The target is a DUF1491 family protein from an uncultured Roseobacter sp.

Target sequence: MARLTARFWIDAYLARLRTQDIPAFIVTHGDDTAGSVLVKVNQLDGQATVYQRSYNLLDDKQSWAILEQGDEVQVDASIARQRGFDPDIWVVEVEDRQGRHLLDQPGMA

Starting nanobody, numbered sequentially along the chain: DVQLQASGGGSVQAGGSLRLSCVASQNIANAEALGWYRQVPGSQRERVALIVSGRINYAGSVEGRFTISRDNAKNSIYLQMNNLKPEDSAVYYCRAVWDGSYWGQGTQVTVSS

Predicted starting complex, target first:
Amino acid sequence: MARLTARFWIDAYLARLRTQDIPAFIVTHGDDTAGSVLVKVNQLDGQATVYQRSYNLLDDKQSWAILEQGDEVQVDASIARQRGFDPDIWVVEVEDRQGRHLLDQPGMA
Amino acid sequence: DVQLQASGGGSVQAGGSLRLSCVASQNIANAEALGWYRQVPGSQRERVALIVSGRINYAGSVEGRFTISRDNAKNSIYLQMNNLKPEDSAVYYCRAVWDGSYWGQGTQVTVSS
């Protein structure tokens, strides 16, 4: 199955969040075609979580996994390390007090 | 080299008003997000108001009292703060996001009883 380009996936994700009135925006533009995506969820209380895709070889499925969770400064430092390893990476920031991100919905991996 | 210059802070009595301004060194019309955040010493920074794609979100504690606005011609972002309370005392930071996230230097707001 052909994978969506990174840019197309991000645009669809932002549109999905907008339908739920969850503000989200691109903080770092990566490679449009094949750039990896990090999703930072900011709970607006100093806590944040950053997600990345994780591939499970046993069931041949991707899912979103926590890369780092805790104080926003700690999470931002983790994101900065990932950007240092991969300059093509995208960072999307999602702001929600309840920590909603919709990444666990079907078809979002 | 992107710069944001925040101003308009000061001391006021409870119930008073202030208007914060933030002037950007580049065109804000194409920003991904524009916002105001605040921080009390010893606490984490919190969002006060945010504009994304023409939609505005406020912290519940300020809704109805604060209004974020923009003037693209002046490359400026504003926060009108009415009916100020002592718990609004903080350093207020403007933020703009293009490709990267940029912050103003902060402006102090102090509200006395």

All structures and outcomes here come from computation, not from measurement.

## Trial 1: position 32

Would the nanobody replacement p.Glu32Asp be a gain or a loss for binding?

Prediction: Neither one, against the template (the best design so far, which changes only when beaten). Like glutamate, the shorter aspartate in CDR1 rests against target Ile26 and hydrogen-bonds to target His29.

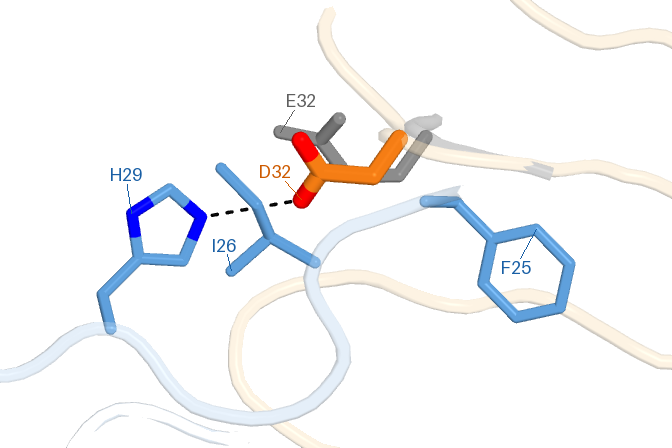
p.Glu32Asp beside target Phe25, Ile26 and His29, with the old side chain gray, the new one orange and the target blue. Here and below, any dashes link polar atoms that lie close in one sampled model; the description keeps to bonds found in a majority of the models.

## Trial 2: positions 32 and 52

Do p.Glu32Met and p.Val52Phe together raise, lower or preserve binding?

Prediction: They lower it sharply, leaving no reliable pose. Methionine gives up the carboxylate that bonded to target His29, while phenylalanine may crowd target Phe25, where CDR2's Val52 sat. Either could be responsible.

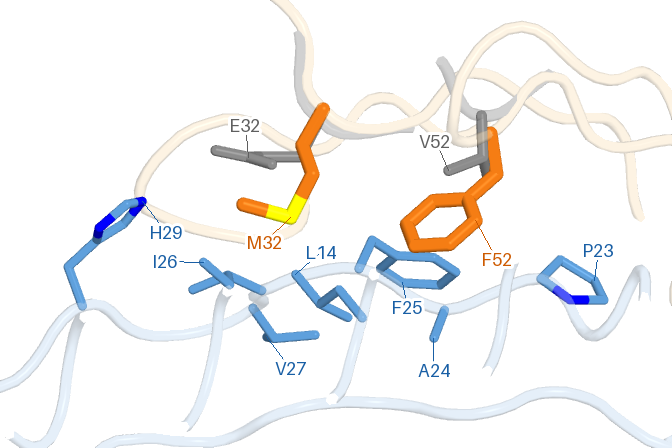
p.Glu32Met and p.Val52Phe, overlaid on the template's pose, near target Phe25, Ile26 and His29.

## Trial 3: positions 95 and 99

Do p.Arg95Tyr and p.Asp99Met, both in CDR3, cost us any binding?

Prediction: Yes, a great deal, and the complex becomes uncertain. Nanobody Arg95 lies against target Phe25 and forms salt bridges with target Glu93 and Glu95, which neutral tyrosine cannot make. Asp99 only grazes the target, so the arginine is the likelier explanation.

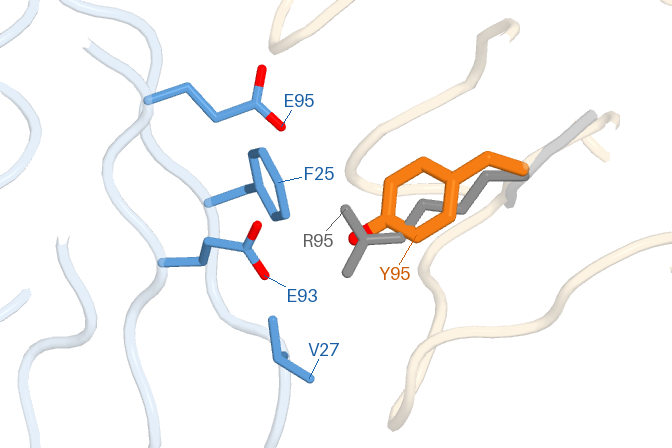
p.Arg95Tyr, overlaid on the template's pose, with target Phe25, Glu93 and Glu95.

## Trial 4: positions 99 and 100

Would p.Asp99Tyr with p.Gly100Phe be a gain or a loss?

Prediction: A large loss, with no dependable binding arrangement. CDR3's Gly100 hydrogen-bonds to target Val27, backbone to backbone. Adjacent aromatic rings may obstruct that close approach, though their effects cannot be separated.

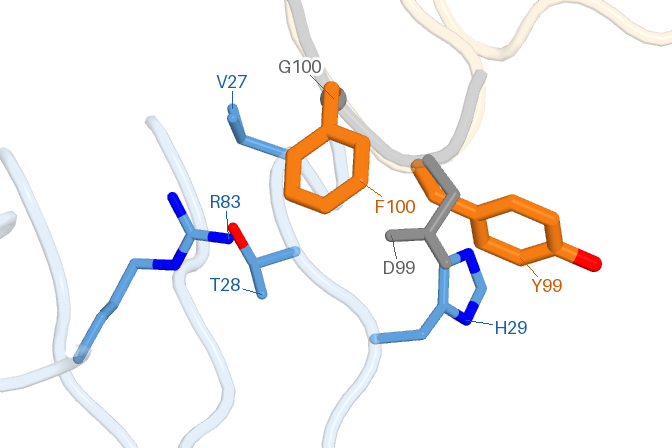
p.Asp99Tyr and p.Gly100Phe, overlaid on the template's pose, near target Val27, Thr28 and His29.

## Trial 5: position 52

Does p.Val52Ile raise, lower or preserve binding?

Prediction: It lowers it. Isoleucine keeps valine's contact with target Phe25 and also reaches target Pro23, but nanobody Arg95 now lies near the like-charged target Lys40. Even slightly more bulk here may disturb the fit.

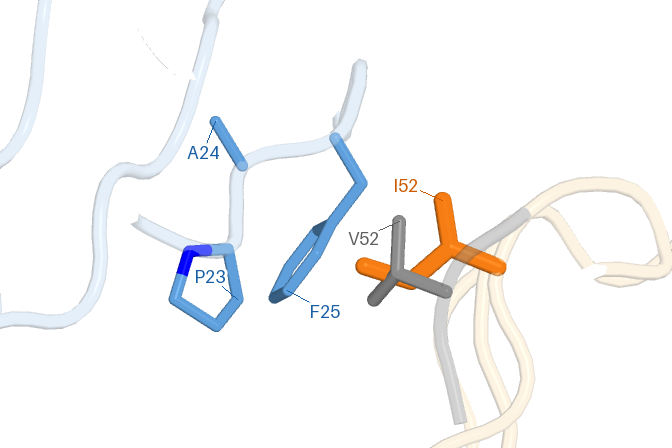
p.Val52Ile beside target Pro23, Ala24 and Phe25.

## Trial 6: positions 50 and 53

Do p.Leu50Ala and p.Ser53Leu, both in CDR2, cost us anything?

Prediction: Yes, much binding is lost, and no convincing pose remains. Leu50 covers target Pro23 and Phe25, which alanine is probably too short to do. The other replacement puts a hydrophobic group where serine brushed the charged target Arg18. Both may contribute.

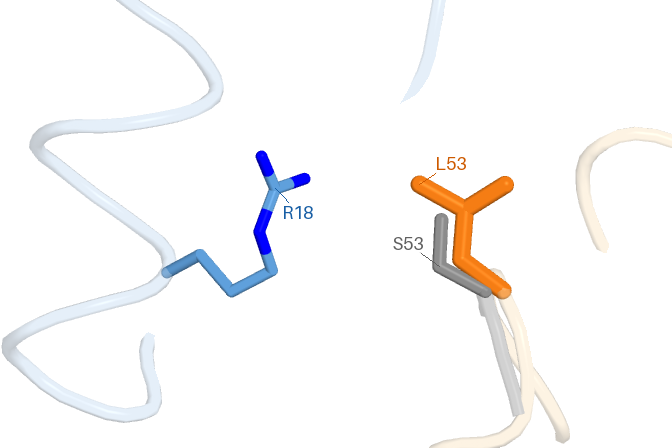
p.Ser53Leu, overlaid on the template's pose, beside target Arg18.

## Trial 7: position 33

Would p.Ala33Ile be a gain or a loss?

Prediction: A large loss, with the nanobody's placement left in doubt. The small methyl group of CDR1's Ala33 sits against target Phe25. Isoleucine is also hydrophobic, so lack of room is the likely problem.

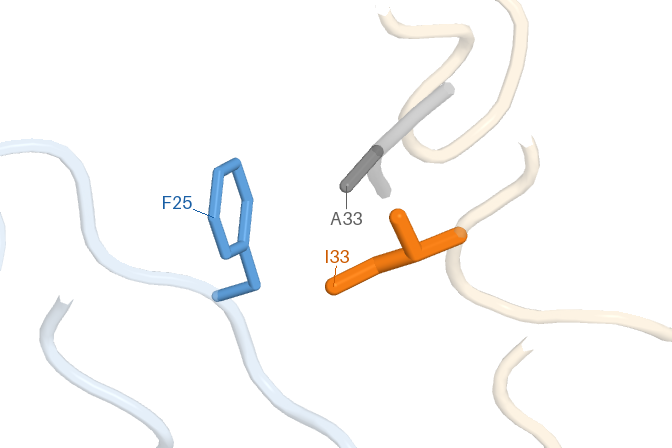
p.Ala33Ile beside target Phe25.

## Trial 8: positions 55 and 99

Do p.Arg55His and p.Asp99Ser raise, lower or preserve binding?

Prediction: They lower it. In CDR2, histidine still touches target Arg18 and eases the meeting of positive charges, but loses the salt bridge to target Asp21. Ser99 only skims target Val27. The lost bridge is a plausible cause, though not isolated.

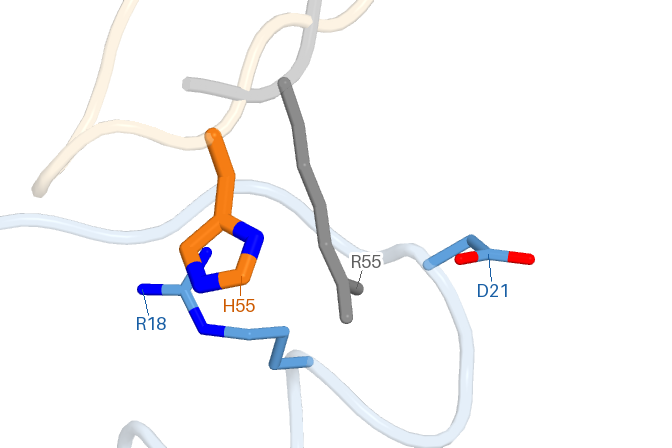
p.Arg55His with target Arg18 and Asp21.

## Trial 9: positions 33 and 50

Do p.Ala33Val and p.Leu50Gly cost us any binding?

Prediction: Yes, binding is lost. Val33 still meets target Phe25, but Gly50 abandons leucine's packing on target Pro23 and Phe25, and the pose shifts. Nanobody Glu32, Arg55 and Arg95 lose contacts with target His29, Arg18 and Phe25, respectively. New framework hydrogen bonds to the backbone of target Gln43 and Leu44 apparently cannot compensate.

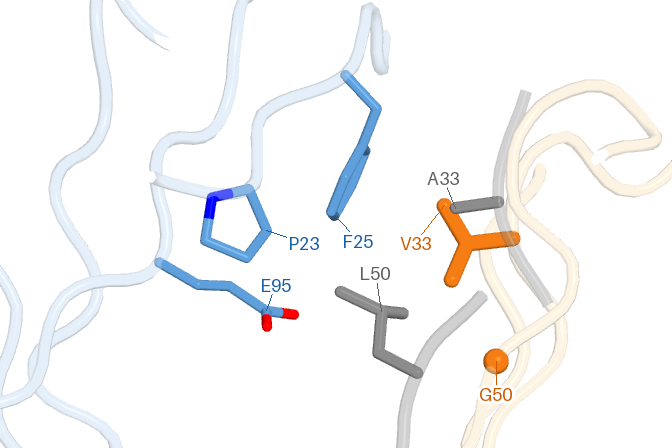
p.Ala33Val and p.Leu50Gly with target Pro23, Phe25 and Glu95.

## Trial 10: position 99

Would p.Asp99Leu alone be a gain or a loss?

Prediction: A loss. Leucine, like aspartate, hardly reaches target Val27 and His29, so its hydrophobic surface finds little to cover. Nanobody Glu32 also loses its hydrogen bond to target His29, but the contacts offer no firm explanation.

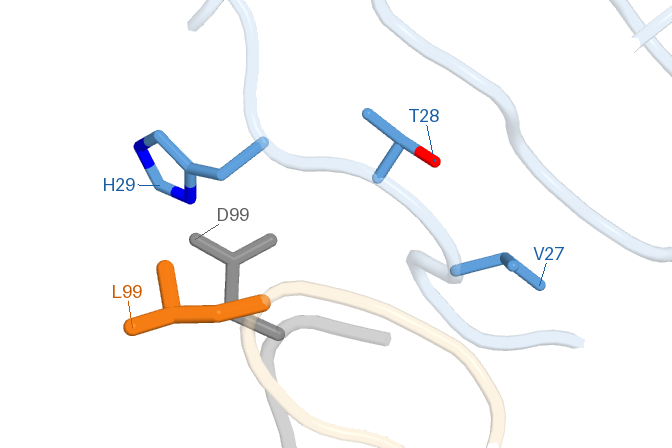
p.Asp99Leu near target Val27, Thr28 and His29.

## Trial 11: position 57

Does p.Asn57Tyr raise, lower or preserve binding?

Prediction: It raises it, and this variant becomes the template. CDR2's Asn57 touched target Pro23, whereas tyrosine spans both Pro23 and Asp21. Aromatic rings pack well against proline, which may explain the gain. Nanobody Ser53 adds a backbone hydrogen bond to target Arg18. The bond from Glu32 to target His29 disappears, so it seems dispensable.

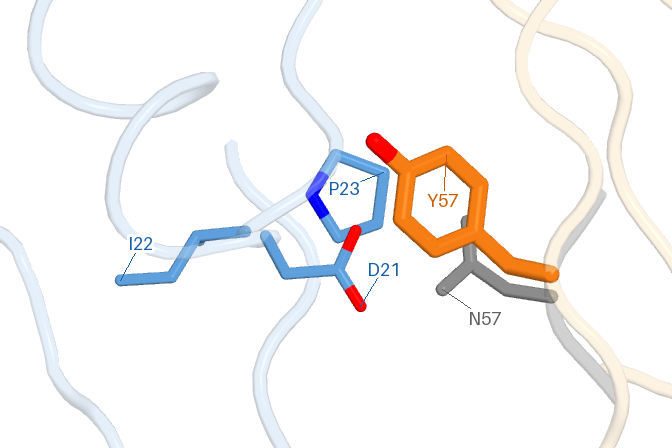
p.Asn57Tyr beside target Asp21, Ile22 and Pro23.

## Trial 12: positions 32 and 54

Do p.Glu32Asn and p.Gly54Asp cost us anything?

Prediction: No, they gain binding, and both join Tyr57 in the template. Glu32 had only brushed target Phe25 and Ile26, while asparagine hydrogen-bonds to the Ile26 backbone. In CDR2, Gly54 had no stable contact, while aspartate forms a salt bridge with target Arg18, which loses its bond to nanobody Ser53. Either replacement, or both, could supply the gain.

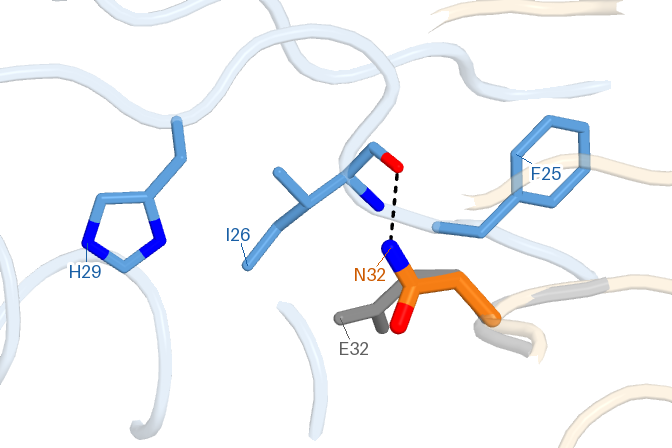
p.Glu32Asn near target Phe25, Ile26 and His29.

## Trial 13: positions 97 and 99

Would p.Val97Ala with p.Asp99Glu be a gain or a loss?

Prediction: A loss. CDR3's Val97 touches target Phe25 and Val27, but alanine reaches only Phe25, and Glu99 stays peripheral. The reduced hydrophobic cover may outweigh new contacts from nanobody Tyr37, Gln44 and Val52 to target Glu95, Asp45 and Phe25, respectively.

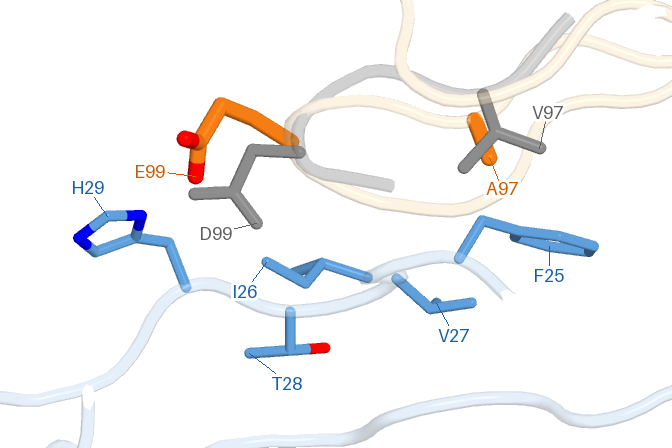
p.Val97Ala and p.Asp99Glu near target Phe25, Val27 and His29.

## Trial 14: positions 33 and 57

Do p.Ala33Phe and p.Tyr57Val raise, lower or preserve binding?

Prediction: They lower it greatly, leaving no trustworthy pose. Phenylalanine enters the spot against target Phe25 where isoleucine already seemed too large, and valine removes the ring covering target Asp21 and Pro23. Both are plausible causes.

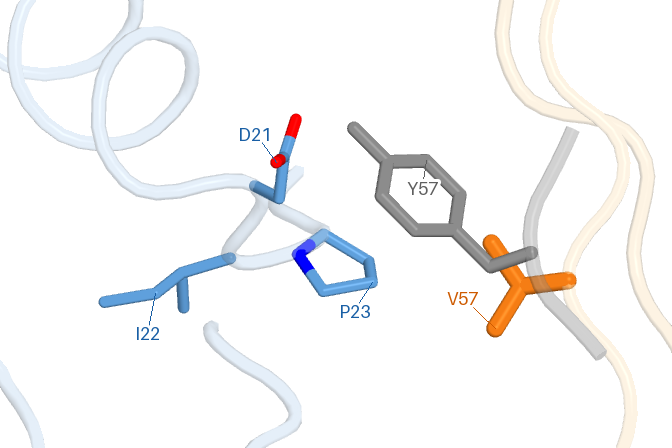
p.Tyr57Val beside target Asp21, Ile22 and Pro23.

## Trial 15: position 95

Does p.Arg95Trp cost us any binding?

Prediction: Yes, heavily, and the pose cannot be established. Tryptophan might pack against target Phe25, but it is bulky and has no charge for target Glu93 and Glu95. Made alone, this replacement supports the earlier suspicion that the arginine matters.

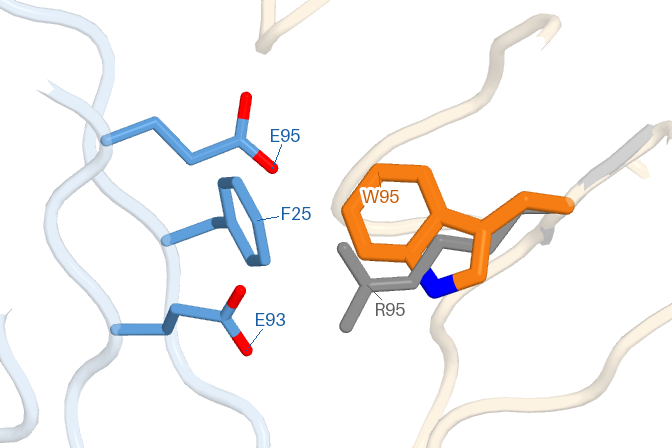
p.Arg95Trp, overlaid on the template's pose, with target Phe25, Glu93 and Glu95.

## Trial 16: position 98

Would p.Trp98Ile be a gain or a loss?

Prediction: Neither one, so the template stands. CDR3's Trp98 only skirts target Ile26 and Val27, and isoleucine makes no lasting contact, while nanobody Tyr37 adds packing on target Glu95. The large ring seems to contribute little.

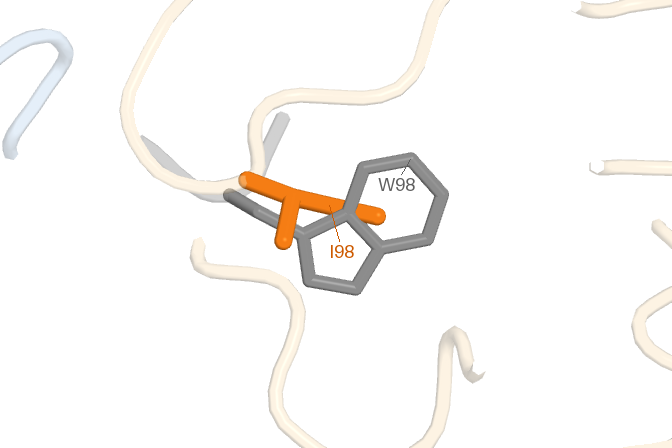
p.Trp98Ile, with no target residue near enough to draw.

## What this target wants

The best design carries p.Glu32Asn, p.Gly54Asp and p.Asn57Tyr. It is predicted to bind far better than the starting nanobody, with a confidently modelled interface.

Final sequence: DVQLQASGGGSVQAGGSLRLSCVASQNIANANALGWYRQVPGSQRERVALIVSDRIYYAGSVEGRFTISRDNAKNSIYLQMNNLKPEDSAVYYCRAVWDGSYWGQGTQVTVSS

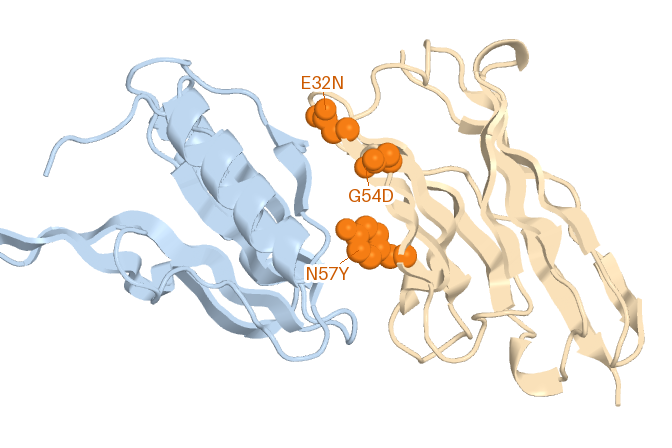
The final complex, with the target pale blue, the nanobody pale orange and the replaced side chains as orange spheres.

The predictions favor closely fitted hydrophobic side chains along the target's Pro23, Phe25 and Val27: tiny Ala33, moderate Leu50, Val52 and Val97, and aromatic Tyr57 over Pro23. They also favor matched charges, with nanobody Arg95 facing target Glu93 and Glu95, Arg55 facing target Asp21, and Asp54 facing target Arg18. Asn32 and Gly100 bond to the backbone of the target's strand. Framework Tyr37 and Arg47 also engage target Glu95, though neither was varied.

The predictions argue against enlarging positions 33 and 52 or putting an aromatic residue at 95. Paired replacements also counsel against shrinking 50 or 97 and adding bulk at 100. Position 98 tolerates isoleucine, but Asp99 is best kept despite its slight contact, since every variant that changed it fared worse.